# Designing a minibinder against a Chloroflexota phosphatase

A tryptophan lies in a β-strand of this target, a dual specificity protein phosphatase family protein from a Chloroflexota bacterium. The starting design, an 83-residue minibinder, pairs its first strand with that one.

Target sequence: MARKSAYPPHPRRITLEYNLITEHIYLGTNQCCRAHFEESLLKAGVMADISLEHEHLDTPFGVDFFLWLPVVDKQPPSQQQLLVGARTIKDLVDNNIKVYVHCKRGHQRGPTLVAAYFILEGLGPRSAIKRVRDKRMIHLTRGQMKALSEFSRLVAHK

Starting binder: MSDKELVVMRFFKGNKDKKIIRYNLFILDKDVNLTFVGALEISKDGKEIKYLPVDDDTYEVVPGLYRDPETGKIRVKLVLVPK

In silico complex, binder last:
């Protein structure tokens, strides 16, 4: 009789997987953008690609807008990266442009930036993280959560 | 000015028939200033990579190649290298 695994299996191969956090903000894996921008996303009207994946530079042929803010896996983005990234998302959304935000797996670095956008829009850091978590499973590190709390304080002091 | 970070941006109404993608490369500092440091061109098949520097005696941006340990495939990353 086969015994159950001691822990759940972790997929080795990353596939295209994403969730809509809002009607304009897609958050997912790095499989949007390896050699060209994914055709199904282009057909959905996604015209912007924002990557936090330090490990790879996207070649998103087909989109109009691309931003790379490379962040080492499991690390927080810098405060200046959060500000540039959050302002970029805001500008795209305010102009009715759909954006795909990603890192490698879409559970840490990407979600941190999307939460920073909600902080820029006026949410507190816990509420911003919850807004993302309600739509996609995320696993922010303690450093990433601390960076969002600091970002919230800096944005409020402007 | 202790921390500087690479940013790569492309703002371009795309034409899917283009054979080259061109990126503008910037250094982002802690005061949220972006300094243009050159352009990178990559062919659609990824086999041709060209860096077009600006004259800057402090840093250069160097395209680096490394082997992805998971797939064994060669990938491009960009690094700041002091001159």
């Amino acid at each position: 009789m086969a015994r159950k695994s001691a822990y759940p299996p972790h997929p080795r191969r990353i596939t295209l997987e994403y969730n809509l956090i809002t009607e304009h903000i897609y958050l997912g894996t790095n499989q949007c953008c390896r050699a060209h921008f994914e055709e199904s996303l282009l057909k959905a009207g996604v015209m912007a690609d924002i990557s936090l994946e330090h490990e790879h530079l996207d070649t998103p042929f087909g989109v109009d807008f691309f931003l790379w803010l490379p962040v080492v896996d499991k690390q927080p983005p810098s405060q200046q990266q959060l500000l540039v990234g959050a302002r970029t998302i805001k500008d795209l959304v305010d102009n009715n442009i759909k954006v795909y935000v990603h890192c490698k797996r879409g559970h840490q670095r990407g979600p941190t930036l999307v939460a920073a956008y909600f902080i820029l829009e006026g949410l507190g850091p816990r509420s911003a993280i919850k807004r993302v978590r309600d739509k996609r499973m995320i696993h922010l590190t303690r450093g990433q959560m601390k960076a969002l709390s600091e970002f919230s304080r800096l944005v409020a002091h402007k | 000015m202790s921390d500087k970070e690479l940013v790569v941006m492309r703002f371009f109404k795309g034409n899917k028939d283009k054979k080259i993608i061109r990126y503008n490369l910037f250094i982002l500092d802690k005061d949220v200033n972006l300094t243009f440091v050159g352009a990178l061109e990559i062919s659609k098949d990824g086999k041709e990579i060209k860096y077009l520097p600006v004259d800057d005696d402090t840093y250069e941006v160097v395209p680096g190649l490394y082997r992805d340990p998971e797939t064994g495939k060669i990938r491009v990353k960009l690094v700041l290298v002091p001159k």

All structures and outcomes here are computed, and none has been checked by experiment. Each round is compared with the baseline, the best design so far. Substitutions are always in the binder, and target residues are marked as such.

## Round 1

What happens with F11→L, F12→M, D29→N and R75→K? F11 rests on target F65, F12 and D29 are peripheral, and R75 meets target H56 near the like-charged target R34.

Result: The set is expected to hurt. L11 still reaches target F65, but K75 leaves target H56, and binder E5 loses its hydrogen bond to target Q80. These losses may contribute.

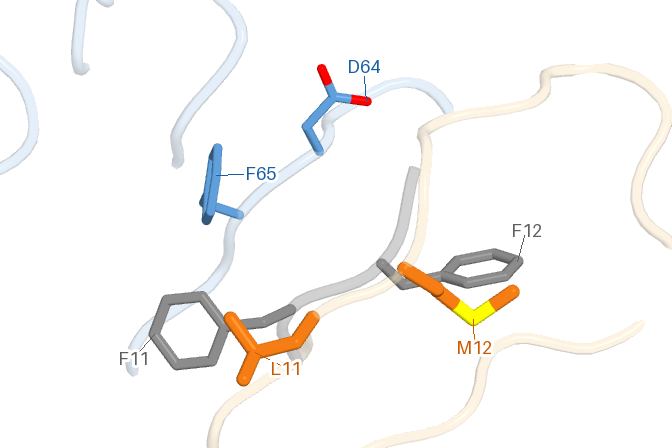
F11→L and F12→M near target D64 and F65, with old side chains gray, new ones orange and target residues blue. Dashes in these pictures mark polar contacts in a single prediction; the text goes by what most predictions agree on, which may be fewer bonds.

## Round 2

How do V7→I, Y23→R, Y66→H and K77→T fare? V7 touches target L69, while Y23 lies against target L57 and F66. Y23 and Y66 hydrogen-bond to the backbone of target D58 and E55, respectively. K77 has no regular partner.

Result: This is a far poorer predicted binder, with no reliable placement on the target. Arginine may suit the hydrophobic surroundings of position 23 badly, but the cause is unresolved.

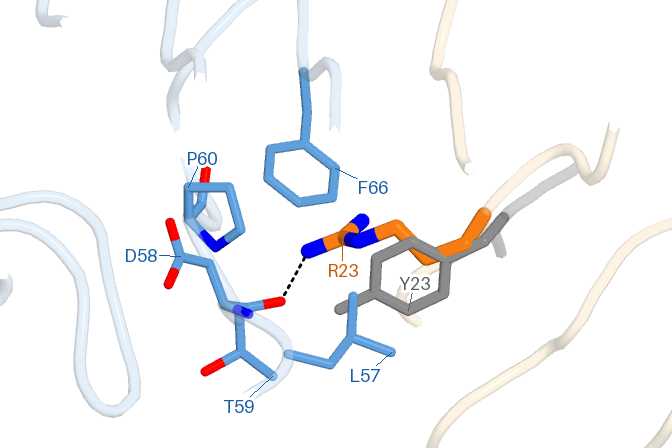
Y23→R beside target L57, D58 and F66.

## Round 3

What follows from L28→M, D29→E, K44→E and L78→Q? L28 sits against target Q80, Q81 and V84, K44 against target F61, and L78 against target W68. D29 grazes target Q80.

Result: The combination is predicted to be severely damaging, and its docking is uncertain. Disturbing several packing sites together could be responsible.

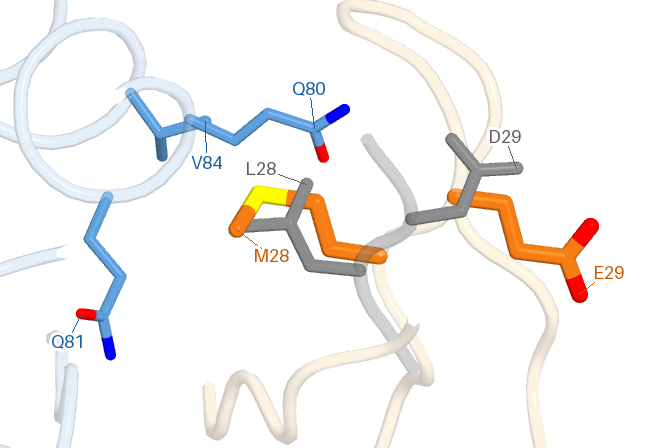
L28→M and D29→E near target Q80, Q81 and V84.

## Round 4

What do I21→M and R67→T do? I21 covers target T59, P60 and F61, whereas R67 makes no lasting contact.

Result: The pair is expected to help and becomes the baseline. M21 keeps target P60 and F61, T67 stays clear, and binder F11 gains target T88. Threonine favors strands and might steady the binder, though the contacts offer no clear explanation.

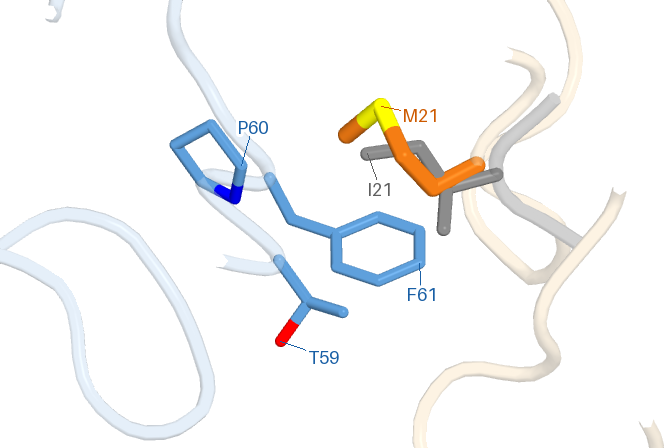
I21→M beside target T59, P60 and F61.

## Round 5

What about M21→I with Y51→E? M21 touches target P60 and F61, and Y51 lies off the interface.

Result: These are predicted to destabilize the complex. I21 retains only target F61, and binder F11 loses target T88. E51 has no partner, but could harm the binder's own strand, so isoleucine cannot be singled out.

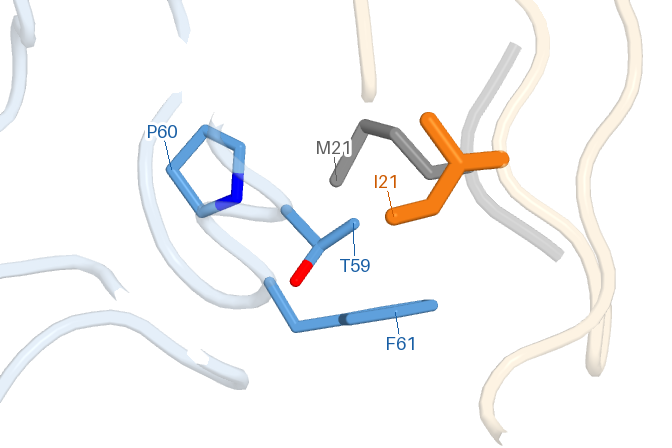
M21→I beside target T59, P60 and F61.

## Round 6

How does the complex respond to E5→A and Y66→F? E5 hydrogen-bonds to target S78 and Q80, and Y66 to target H56 and the backbone of target E55.

Result: The change is expected to hurt badly, leaving no trustworthy binding arrangement. Both substitutions remove hydrogen-bonding groups, and either loss might matter.

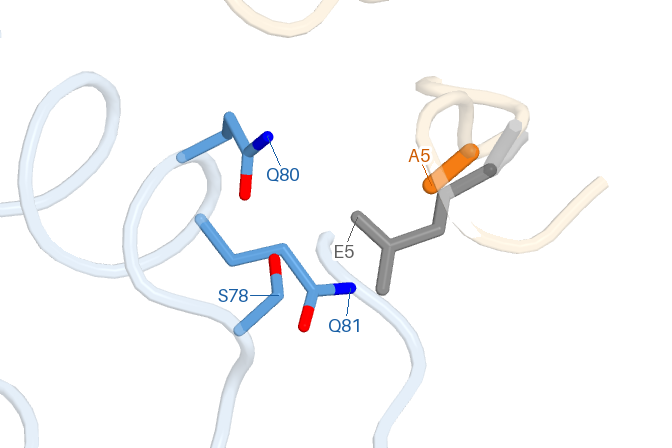
E5→A near target S78, Q80 and Q81.

## Round 7

What comes of R10→M and F12→N? R10 pairs with target F66 through the backbone, and F12 only brushes target D64.

Result: This is a better predicted binder and the new baseline. M10 keeps the pairing and also nestles against target F66, while N12 forms backbone and side-chain hydrogen bonds with target D64. Nonpolar packing and longer strand pairing could both contribute.

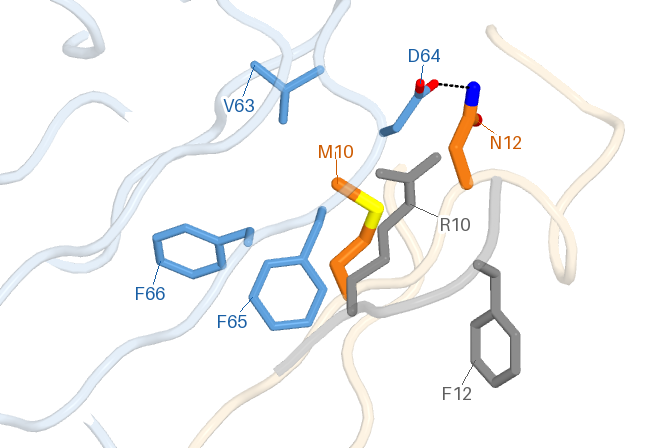
R10→M and F12→N along target V63, D64, F65 and F66.

## Round 8

What is the effect of Y23→H, D29→E, K73→Q and R75→D? Y23 contacts target L57, D58 and F66, and R75 hydrogen-bonds to target H56. D29 is marginal and K73 unengaged.

Result: The group is predicted to be damaging. H23 preserves tyrosine's contacts, but D75 loses target H56 and binder M9 leaves target L67. The smaller, more polar ring at 23 may add to the cost.

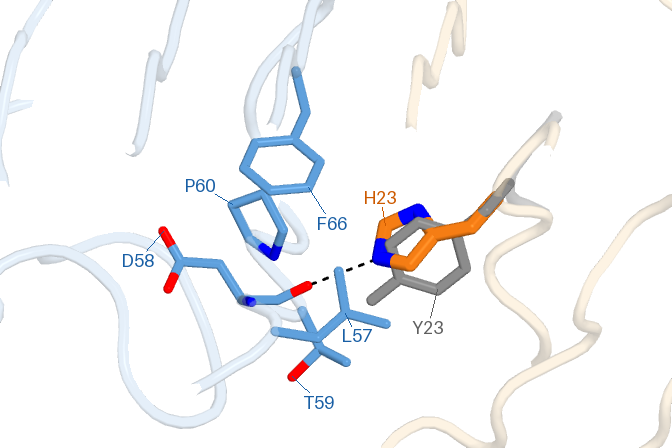
Y23→H beside target L57, D58 and F66.

## Round 9

What happens with L52→F and V76→I? Neither original residue consistently meets the target.

Result: They are predicted to be tolerated, and the baseline stands. I76 gains a backbone hydrogen bond with target L57, while binder N12 loses its side-chain bond to target D64. The gains and losses may cancel.

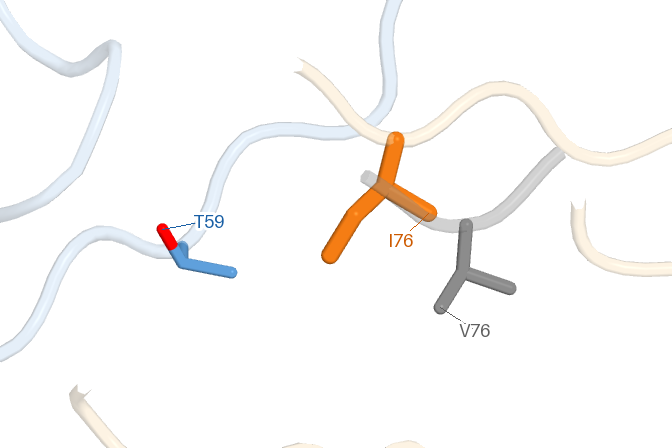
V76→I near target T59.

## Round 10

How do M10→R and F26→Y fare? M10 both pairs with and leans on target F66, while F26 has no stable contact.

Result: A poorer predicted binder emerges. R10 keeps the pairing and hydrogen-bonds to the backbone of target V63, but gives up the packing. Together with round 7, this suggests methionine suits the spot better than arginine, although Y26 could contribute.

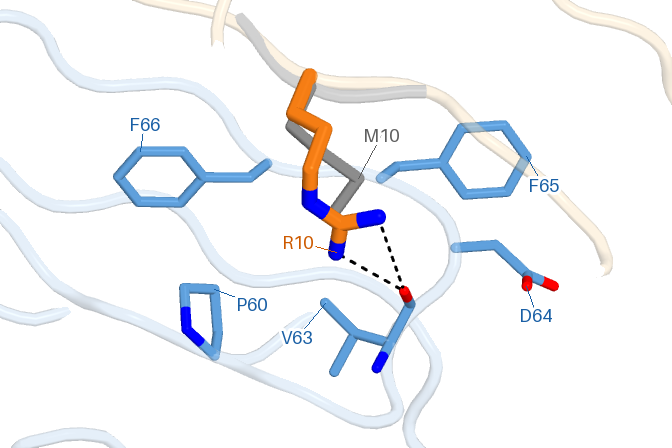
M10→R near target V63, F65 and F66.

## Round 11

What do S43→A and Y66→R do? S43 skims target F61, and Y66 hydrogen-bonds to the backbone of target E55.

Result: Predicted binding is about level, so neither is kept. R66 forms a salt bridge with target E55 and touches target H56. Solvent-exposed charge pairs often yield little, which may apply here.

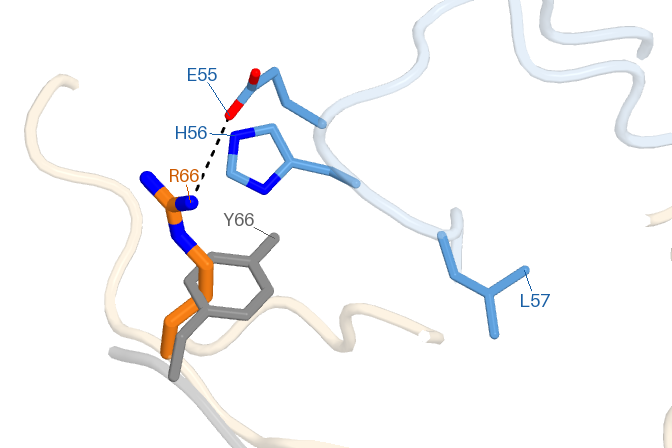
Y66→R beside target E55 and H56.

## Round 12

What follows from V7→A, K19→R, K30→R and K44→G? V7 rests on target L69 and K44 on target F61. K19 and K30 lie at the fringe.

Result: These are predicted to destabilize the complex strongly. A7 and G44 hardly reach their former partners, and the arginines remain peripheral. Lost nonpolar contact from the shortened side chains is a plausible cause.

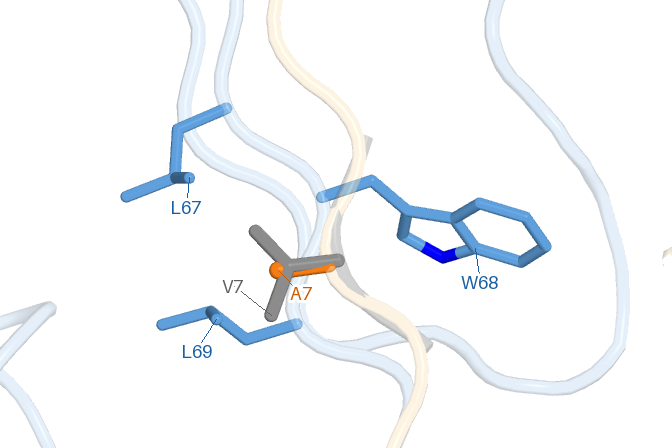
V7→A near target L67, W68 and L69.

## Round 13

What about M9→Y with M10→G? M9 lies against target L67, and M10 against target F66.

Result: The pair is predicted to be tolerated, without displacing the baseline. Y9 spans target F65 and L67, while G10 keeps only the backbone pairing. Tyrosine's wider coverage may compensate for the missing methionine.

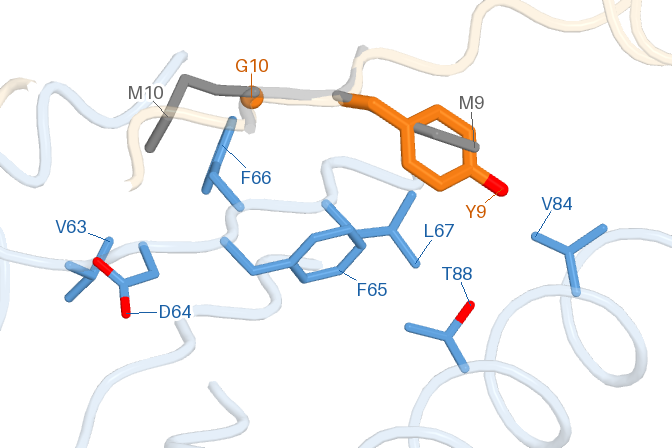
M9→Y and M10→G along target F65, F66 and L67.

## Round 14

How does the complex respond to E5→L and L6→F? E5 hydrogen-bonds to target S78 and Q80, and L6 lightly touches target W68 and P70.

Result: The design is a much poorer predicted binder. It shifts on the target, L5 loses steady contact, and F6 remains marginal. Leucine cannot replace glutamate's hydrogen bonds, which probably help position the strand.

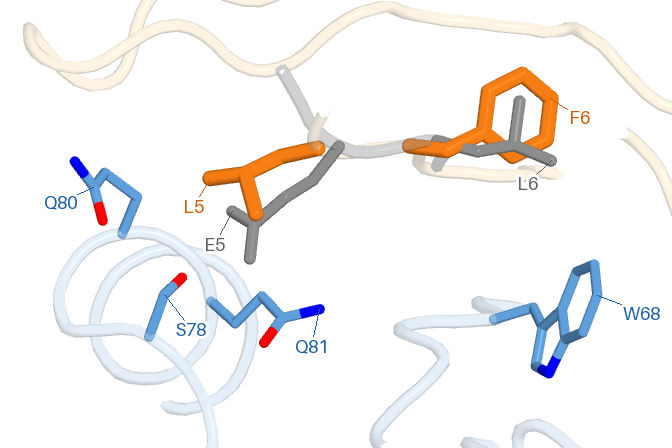
E5→L and L6→F near target W68, S78 and Q80.

## Round 15

What comes of K30→R and Y66→L? K30 grazes target Q80, and Y66 bonds to the backbone of target E55.

Result: Little change is predicted, and the baseline stays. R30 remains peripheral and L66 loses the hydrogen bond. That bond therefore seems dispensable, pointing toward E5→A as the larger problem in round 6.

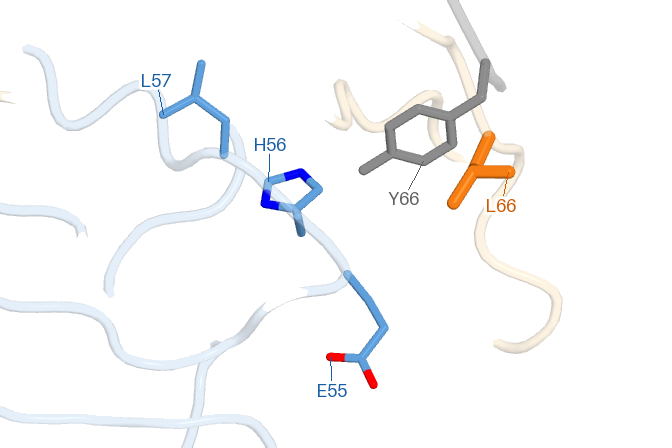
Y66→L beside target E55 and H56.

## Round 16

What is the effect of E5→K and D29→E? E5 bonds to target S78 and Q80 and touches target Q81, while D29 brushes target Q80.

Result: The pair is expected to hurt greatly. K5 keeps target Q81 but loses the hydrogen bonds, and E29 stays marginal. Lysine's side chain cannot accept hydrogen bonds, so this again suggests a need for glutamate's carboxylate.

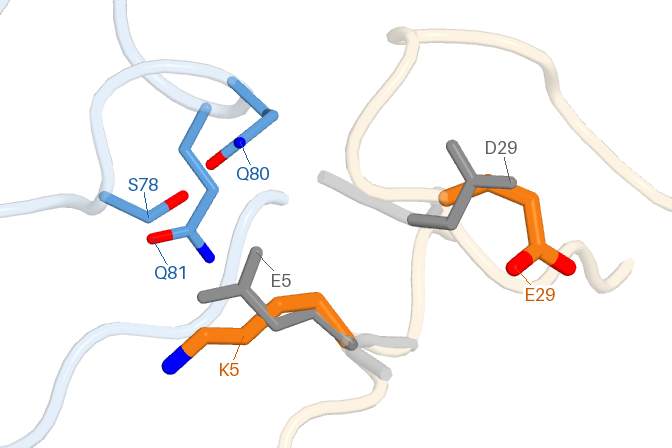
E5→K and D29→E near target S78, Q80 and Q81.

## Round 17

What happens with I20→Y, M21→I, I27→L and D57→K? I20 skims target F61, and M21 covers target T59, P60 and F61. I27 and D57 have no regular partners.

Result: The set is predicted to be advantageous and becomes the baseline. I21 matches methionine's contacts, and the other new residues add none. Binder N15 now meets target F61 and hydrogen-bonds to the backbone of target G62. An indirect settling of this loop may explain the gain, but no substitution is isolated.

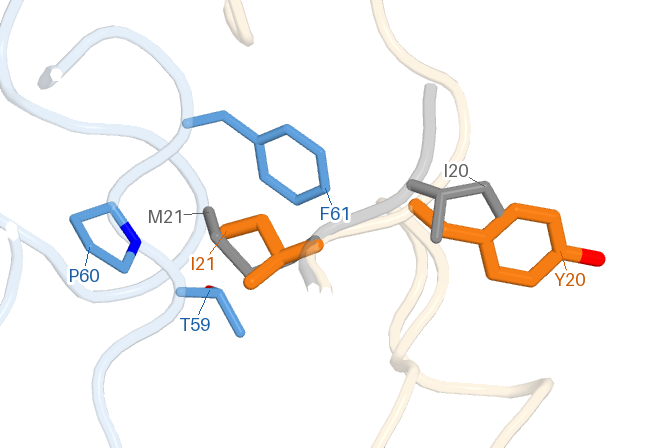
I20→Y and M21→I beside target T59, P60 and F61.

## Round 18

How do F11→D and S43→T fare? F11 rests on target F65, and S43 is at the edge of target F61.

Result: They are predicted to destabilize the complex. D11 still touches target F65, but binder N15 loses target F61 and its bonds to the backbone of target G62 and V63. A carboxylate is probably a poor partner for an aromatic face.

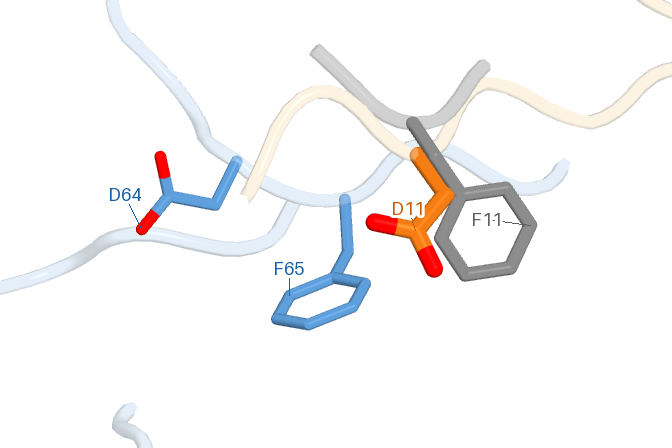
F11→D near target D64 and F65.

## What this target wants

The best design comes from round 17 and is a far better predicted binder than the start, with a confidently modelled interface. It carries R10→M, F12→N, I20→Y, I27→L, D57→K and R67→T.

Final binder: MSDKELVVMMFNKGNKDKKYIRYNLFLLDKDVNLTFVGALEISKDGKEIKYLPVDDKTYEVVPGLYTDPETGKIRVKLVLVPK

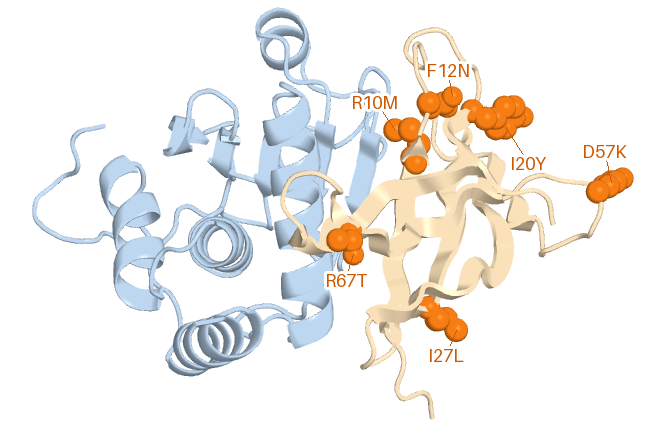
The whole final complex, with the target pale blue, the binder pale orange and side chains that differ from the start as orange spheres.

The predictions favor a paired strand, with binder V8, M10 and N12 bonded through the backbone to target W68, F66 and D64. They favor mostly nonpolar side chains along it: valine at 7 for target L69, methionine or tyrosine at 9 for target L67, methionine over arginine at 10, and phenylalanine at 11 for target F65. Glutamate at 5, bonding to target S78 and Q80, is the clearest preference, since every design replacing it is predicted to bind far more weakly.

Around the strand, the modelled interface uses isoleucine or methionine at 21 and lysine at 44 against target F61, tyrosine at 23 against target L57 and F66, and L28 and V32 against the target helix bearing L83 and V84. Binder N15 bonds to the target loop's backbone, and binder K16 forms a salt bridge with target E39. Position 66 appears more forgiving.

Because substitutions come in groups, individual preferences remain inferences. On balance, the predictions argue against replacing E5, shortening the side chains at 7 and 44, or placing charge at 11 or 23.